Biochemist: The surface in question is on 2-keto-4-pentenoate hydratase, where strands, loops and stretches of helix form a patch of hydrophobic and charged residues. The design is a helical minibinder of 72 residues.

The target sequence is: MTQAPWAGPEALLAQSLAHAHATGHALGHVESEIAAALTLDQAYHVQQAVFELRGLPLAGYKLAATSLRAQEAMGLDGPLVGRITAPELVACPLAVPMDRPVYAEAELLVRIGDDLPVMSDAPSLARMAEAVDRVWLGLEICSSRFADDDLSPSGIVADNGLLNAIVTGDLLANGWSEELAEGTVVLQPEGAEPVYGAASAVMGHPLLALGWLAAWLGRRGEHLRRHQIIACGSMTGITQIASDKSVTAQFGTPDNKTAGTVMTTFAKDQMRSKA

The starting binder is: MDEFEVVRAALEVALDMMKEQGNGSGIFLEAAELVLRKYFPDEDVERIMSTDDPDEVFERTERLIEEKEEER

Co-folded model of the target and the binder:
């Protein structure tokens, strides 16, 4: 008996995850076991189905596992990709509604200036630099939609890279400037020790991650589009934040010509409330 | 990015994607309302969203942002 790869558990998981996105209610252990059993290809099919069920406009992408050490440890050939919908872009200092364990990551957010062609090989750093027309400091807020926090790569992909919000902070540049690749960041959770990071933590250079994404999309017949925002990967790794605390990140370049801040707080879920 | 810049950025990319896909205006309008209600009073959102034309929604949003920026 042959079953289509999309039928049965994958379709039910996609419906369950779409519901979790809409309600904020976490899925149980059974769903996490289904997700863990998927191949990465199957997990990306689930991610796409969830995106389609949510029915919201694509605003860009986020990259997970952009540390070369993490990729090697997890047996990955590159980062994992998640989809950003337009409502997931939020301004600081808007409080992010969370009632589950929350994690924060400091990242560079880049905006694509014009459509890129479909590319099956990663472009040069210079080509990717030309594609970027804005750079912001941002916080990616992550939380698993499964009750379990110990997720496999397939679980992370099915859960859209754990994305809950992209908090947009200060504008760092109008276009890519090379000193950004040498920048450092301090992530400061309220009441906890700071975490130190660097733009070079993202595959050695954030534009290498962007180029990888361009090629990954191209092998799927897609391309980076005008005004999409890309969260290029964590400069700090994943850091758990207490759900009733704030978090701030501060970025700076060695020449002291570029600096910026981003912060957010957390609140109980008020999905029916107006901000 | 302040709230006005976030609204601008989110609606710009949503509008661009709708125009490239065609027949997607309903999806744009739903997302625009979700974004706008985060930052603006209901009366302003209702005025902006009183049309089915996505370009007009964007233009009304820009006009409101410009007015608010001048008051700052």

Structural biologist: All the structures and binding effects here are computed, and would need confirming by experiment. The starting binder is our running best, though it has no reliable predicted position on the target.

Biochemist: Should I expect changing the binder's arginine 37 to glutamate to boost binding?

Structural biologist: No, expect a decline. This reverses a charge in helix 2, but neither version docks convincingly, so I can't point to a lost partner.

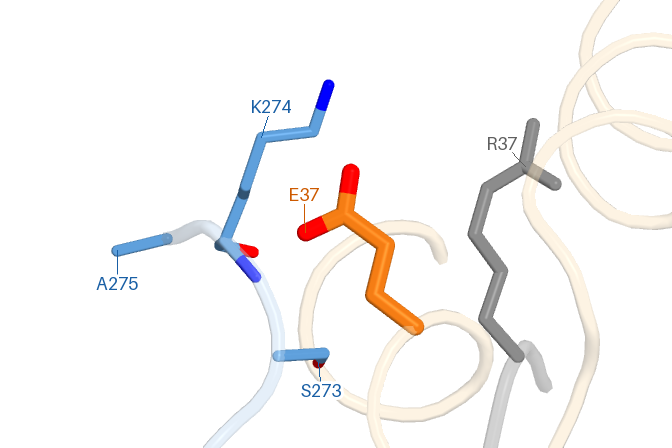
Arginine 37 to glutamate, with the old side chain in gray, the new one in orange, and target Ser273, Lys274 and Ala275 in blue. Here and below, any dashes link polar atoms that lie close in one sampled model; some don't hold up in repeat predictions, and the text doesn't count them.

Biochemist: Judge the glutamate 20 to asparagine mutant: does binding drop?

Structural biologist: Yes, it is predicted to drop. An acid in helix 1 becomes a shorter, neutral amide, and the binder's placement stays uncertain.

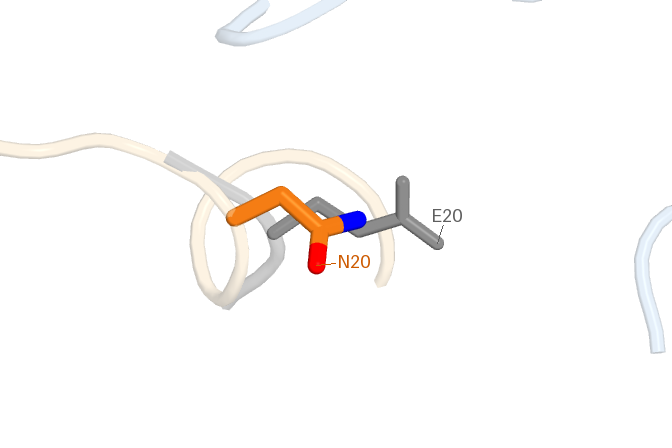
Glutamate 20 to asparagine, with the old binder overlaid on the new pose and no target residue near enough to draw.

Biochemist: Would alanine 14 to glycine be worth keeping?

Structural biologist: No, predicted binding declines with it. Glycine removes a methyl group and frees the backbone, which may loosen helix 1, though there are no dependable contacts to examine.

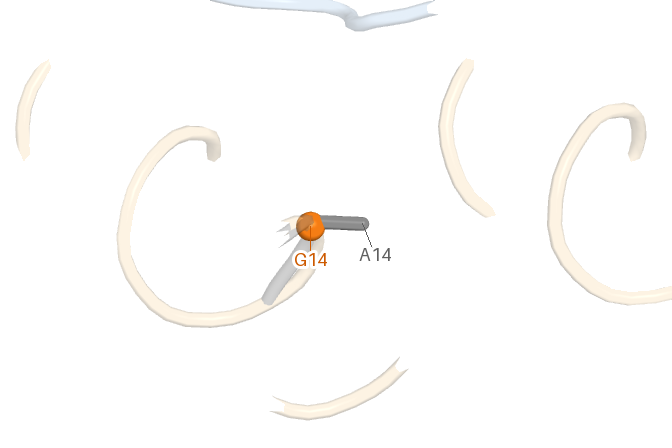
Alanine 14 to glycine, with the old binder superposed on the new pose and no target residue in range.

Biochemist: Does aspartate 16 to threonine weaken or strengthen the association?

Structural biologist: It weakens it in the model. Helix 1 trades a negative charge for a branched side chain with a hydroxyl, and no clear interface emerges.

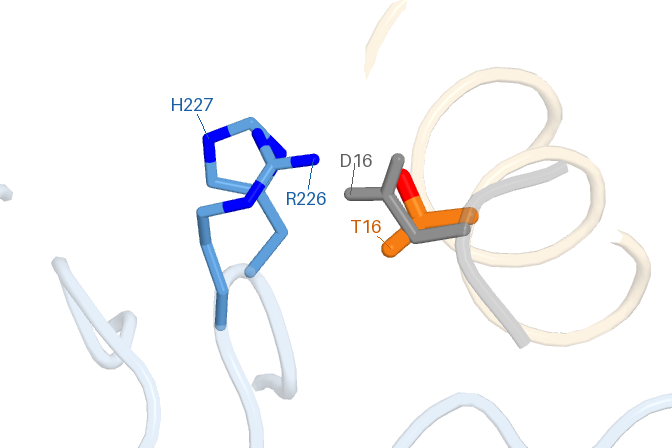
Aspartate 16 to threonine, with target Arg226 and His227.

Biochemist: Would aspartate 16 to phenylalanine make the binder better?

Structural biologist: Probably not; the prediction looks worse. A small polar replacement and a large aromatic one both fall short of aspartate. Its charge might matter, but these uncertain structures can't establish that.

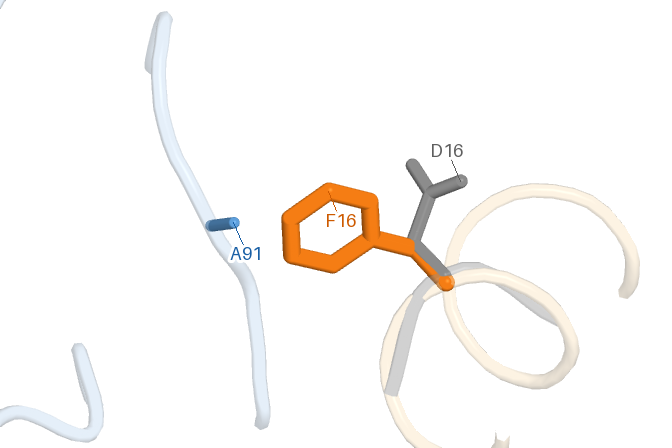
Aspartate 16 to phenylalanine, with target Ala91 and the old binder overlaid on the new pose.

Biochemist: Gain, loss or no change from aspartate 44 to glutamate?

Structural biologist: A predicted loss. This helix 3 residue keeps its charge and grows by one methylene. No contact accounts for the result.

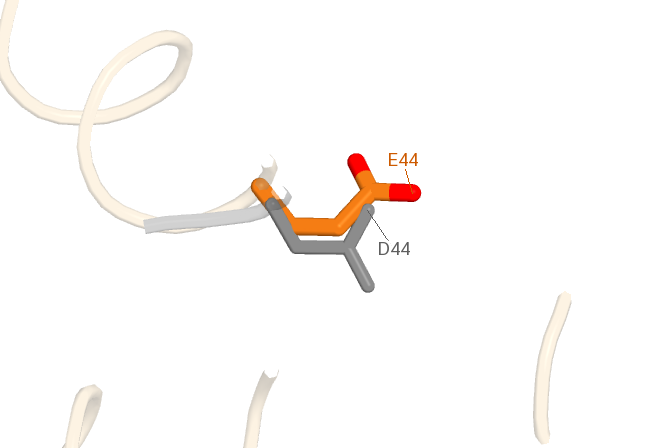
Aspartate 44 to glutamate, with the old binder laid over the new pose and no target residue close enough to show.

Biochemist: Should I expect valine 6 to alanine to improve binding?

Structural biologist: No, expect it to fall. Alanine suits a helix but offers less hydrophobic surface. Helix 1 may need that bulk, although neither version settles on the target.

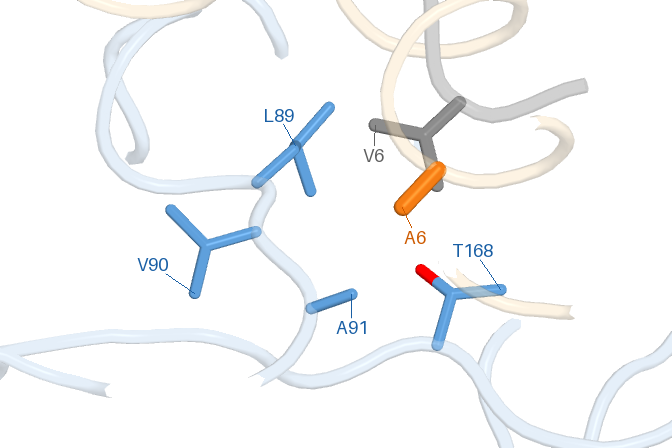
Valine 6 to alanine, with target Leu89, Val90, Ala91 and Thr168.

Biochemist: Take glutamate 5 to isoleucine: does binding drop?

Structural biologist: Yes, computed binding drops. A charged residue early in helix 1 becomes hydrophobic, and the binder still lacks a definite site.

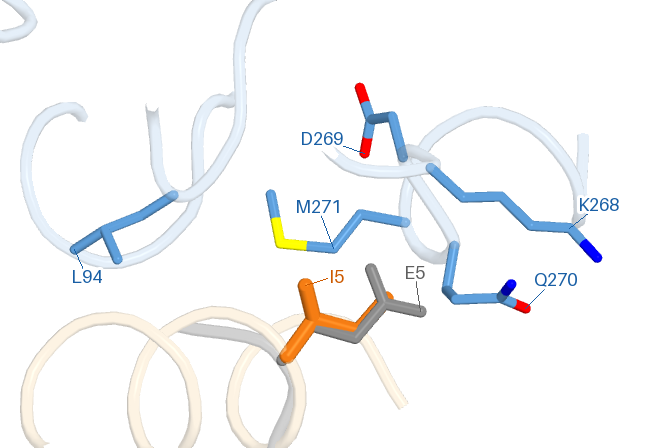
Glutamate 5 to isoleucine, with target Leu94 and Lys268 through Met271, and the old binder superposed on the new pose.

Biochemist: If glutamate 3 to arginine were adopted, would it be worth keeping?

Structural biologist: No, modelled binding declines. Acidic residues generally suit a helix's amino end, so reversing this charge could unsettle helix 1. That is an inference from chemistry alone.

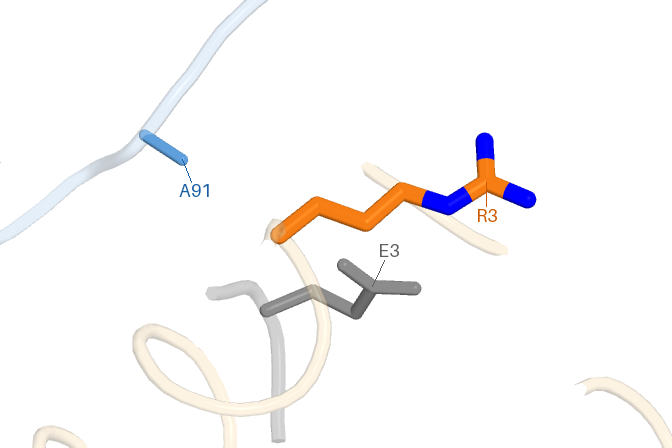
Glutamate 3 to arginine, with target Ala91.

Biochemist: Does tyrosine 39 to phenylalanine weaken or strengthen the association?

Structural biologist: It is predicted to weaken it. This helix 2 residue keeps its ring and loses its hydroxyl. That suggests a role for the hydroxyl, but neither complex is certain enough to identify a partner.

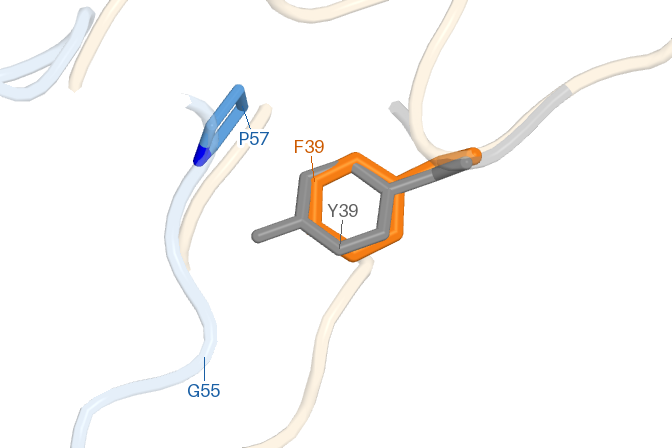
Tyrosine 39 to phenylalanine, with target Gly55 and Pro57 and the old binder overlaid on the new pose.

Biochemist: Would glutamate 20 to tryptophan improve the binder?

Structural biologist: Probably not; it looks worse in the model. Like asparagine, tryptophan removes the negative charge here, which could be the shared cost. The docking remains unresolved.

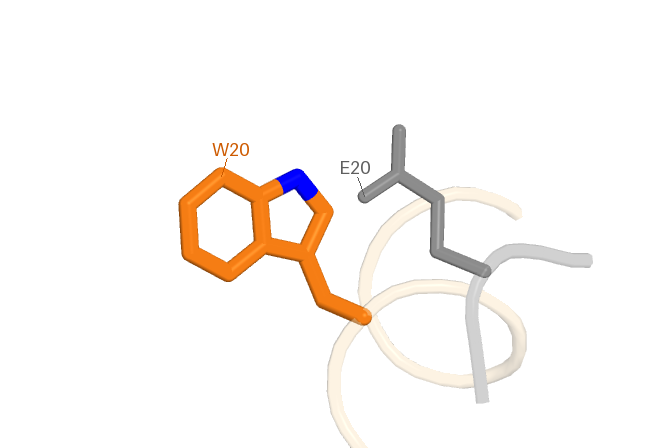
Glutamate 20 to tryptophan, with the old binder laid over the new pose and no target residue within drawing distance.

Biochemist: Gain, loss or no change from alanine 31 to tyrosine?

Structural biologist: A computed loss. A large ring may be hard to fit where helix 2 has only a methyl group, but I have no trustworthy interface showing a clash.

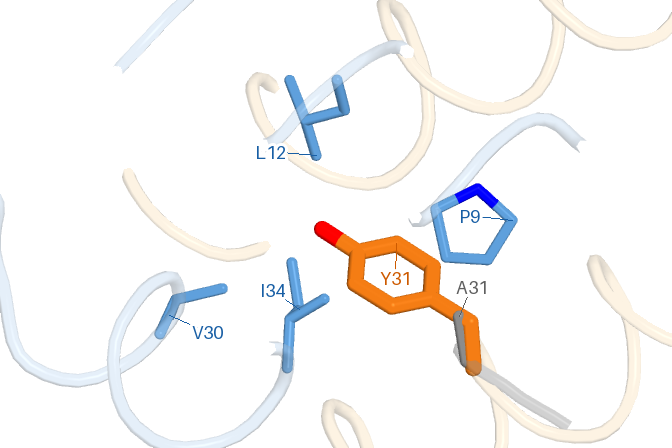
Alanine 31 to tyrosine, with target Pro9, Leu12, Val30 and Ile34 and the old binder superposed on the new pose.

Biochemist: Should I expect a boost from methionine 1 to tyrosine?

Structural biologist: No, a decline is expected. A flexible side chain in the amino-terminal loop becomes a stiffer aromatic one. The structures leave the reason open.

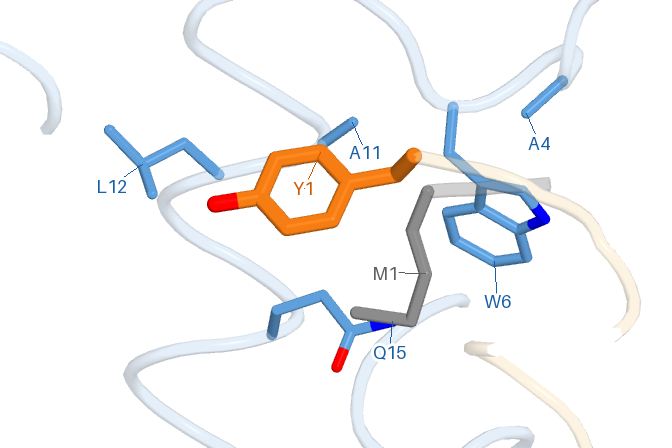
Methionine 1 to tyrosine, with target Ala4, Trp6, Ala11, Leu12 and Gln15 and the old binder overlaid on the new pose.

Biochemist: Judge alanine 14 to isoleucine: does binding drop?

Structural biologist: Yes, it drops in the prediction, again without a clear binding mode. Both glycine and the beta-branched isoleucine favor helices less than alanine, so helix stability or a close size requirement could explain the pair. The starting binder remains the running best.

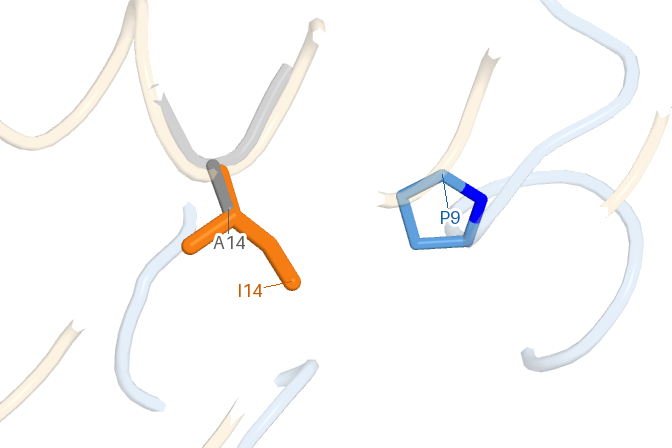
Alanine 14 to isoleucine, with target Pro9 and the old binder laid over the new pose.

Biochemist: Would glutamate 30 to lysine be worth keeping?

Structural biologist: Yes, predicted binding improves greatly, and this mutant becomes the running best. With glutamate the binder has no settled position, whereas with lysine it takes up a well-defined one. Lys30, on helix 2, hydrogen bonds to the backbone of target Arg54 and rests against target Leu56.

Lysine suits both jobs. Its amino group can donate a hydrogen bond to a backbone carbonyl, which a carboxylate cannot, and its long hydrocarbon stem can lie along a leucine. Those contacts plausibly help hold the binder in place. Charge alone would be a poor guide, since the partner is an arginine, but the bond goes to its backbone.

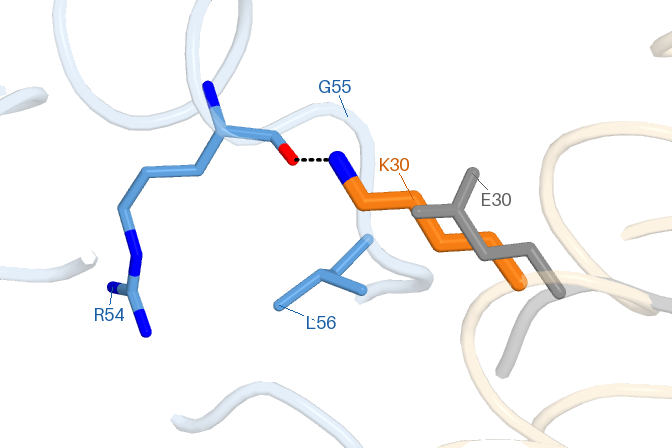
Glutamate 30 to lysine, with target Arg54, Gly55 and Leu56.

Biochemist: With Lys30 in place, does alanine 9 to leucine weaken or strengthen the association?

Structural biologist: It strengthens it by a large margin in the model. Ala9, on helix 1, makes no consistent contact with the target, while leucine reaches target Leu89, Trp136 and Ile229. The longer side chain probably covers a hydrophobic patch that a methyl group cannot reach.

The charged contacts shift too. Binder Glu12 gains a salt bridge with target Arg111, while binder Glu20 loses one with target Arg225, so the benefit may involve more than the leucine's own packing. The running best now carries Leu9 and Lys30.

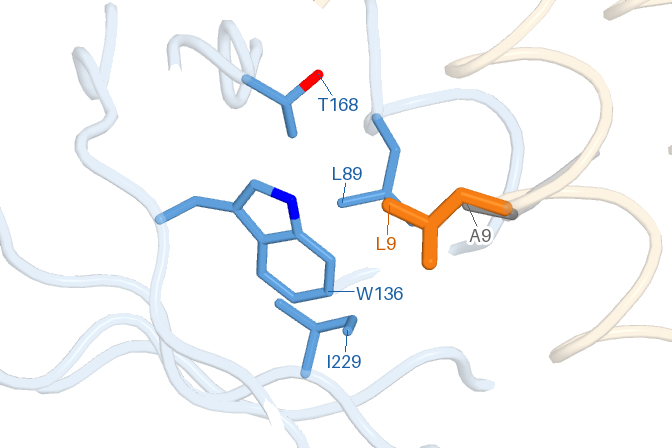
Alanine 9 to leucine, with target Leu89, Trp136, Thr168 and Ile229.

Biochemist: Would methionine 17 to tyrosine make that binder better?

Structural biologist: Probably, yes; predicted binding improves, and the mutation joins the running best. Met17, on helix 1, touches target Leu58, Arg225 and Gln228. Tyrosine keeps Leu58 and exchanges the other two for target Phe51 and Pro57. Aromatic rings generally pack well against phenylalanine and proline, so this more hydrophobic setting may explain the gain. Meanwhile, binder Glu20 comes to lie against target Arg225, and binder Gln21 loses its contact with that arginine.

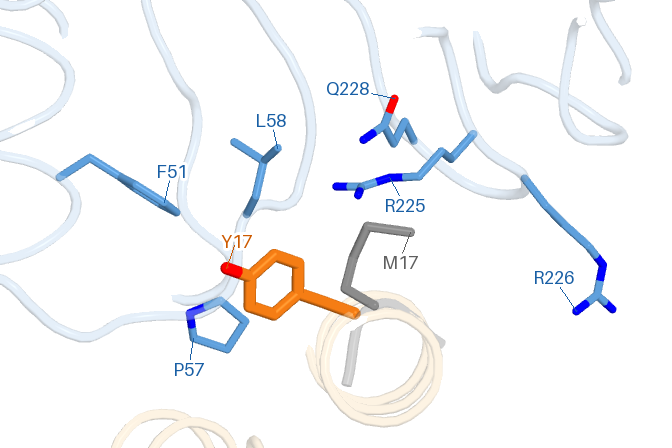
Methionine 17 to tyrosine, with target Phe51, Pro57, Leu58, Arg225, Arg226 and Gln228.

Biochemist: Which design ranks highest overall?

Structural biologist: The one combining Leu9, Tyr17 and Lys30. It is predicted to bind far better than the start, with a confidently modelled interface.

Its sequence is: MDEFEVVRLALEVALDYMKEQGNGSGIFLKAAELVLRKYFPDEDVERIMSTDDPDEVFERTERLIEEKEEER

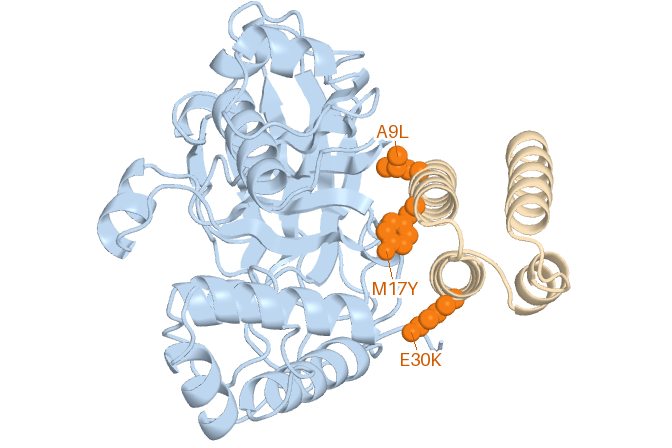
The whole final complex, with the target in pale blue, the binder in pale orange, and the side chains of binder Leu9, Tyr17 and Lys30 as orange spheres.

Biochemist: So what does this target want from a binder?

Structural biologist: The predictions favor a largely hydrophobic face built from two helices. On helix 1, that means an aliphatic side chain with leucine's reach at position 9, against target Leu89 and Trp136, and an aromatic ring at 17, against target Phe51, Pro57 and Leu58. Binder Val6 covers target Val90 and Ala91, while binder Ala10, Val13 and Ala14 meet target Ala86, Ala59 and Pro57, respectively. On helix 2, Ile27 lies along target Gly55 to Pro57, and binder Ala31, Leu34 and Val35 gather around target Pro87.

They also favor hydrogen bond donors facing the target's backbone: lysine at 30 for target Arg54, along with binder Lys38 and Tyr39 for target Pro87 and Ala91. Binder Met1 pairs backbone to backbone with target Thr168 and Gly169. Among the binder's acids, Glu12 pairs with target Arg111 and Asp16 hydrogen bonds to target His227. Binder Glu20 is less clear-cut, touching target Arg225 but sitting near the like charge of target Asp115.

The predictions disfavor glutamate at 30, shrinking Val6, enlarging Ala14 or Ala31, glycine at 14, removing the Tyr39 hydroxyl, and the replacements tried for Met1, Asp16 and Glu20. Many of those losses make sense given the final contacts, but apart from position 30 they come from comparisons in which neither binder has a reliable placement, so the structural reasons remain tentative.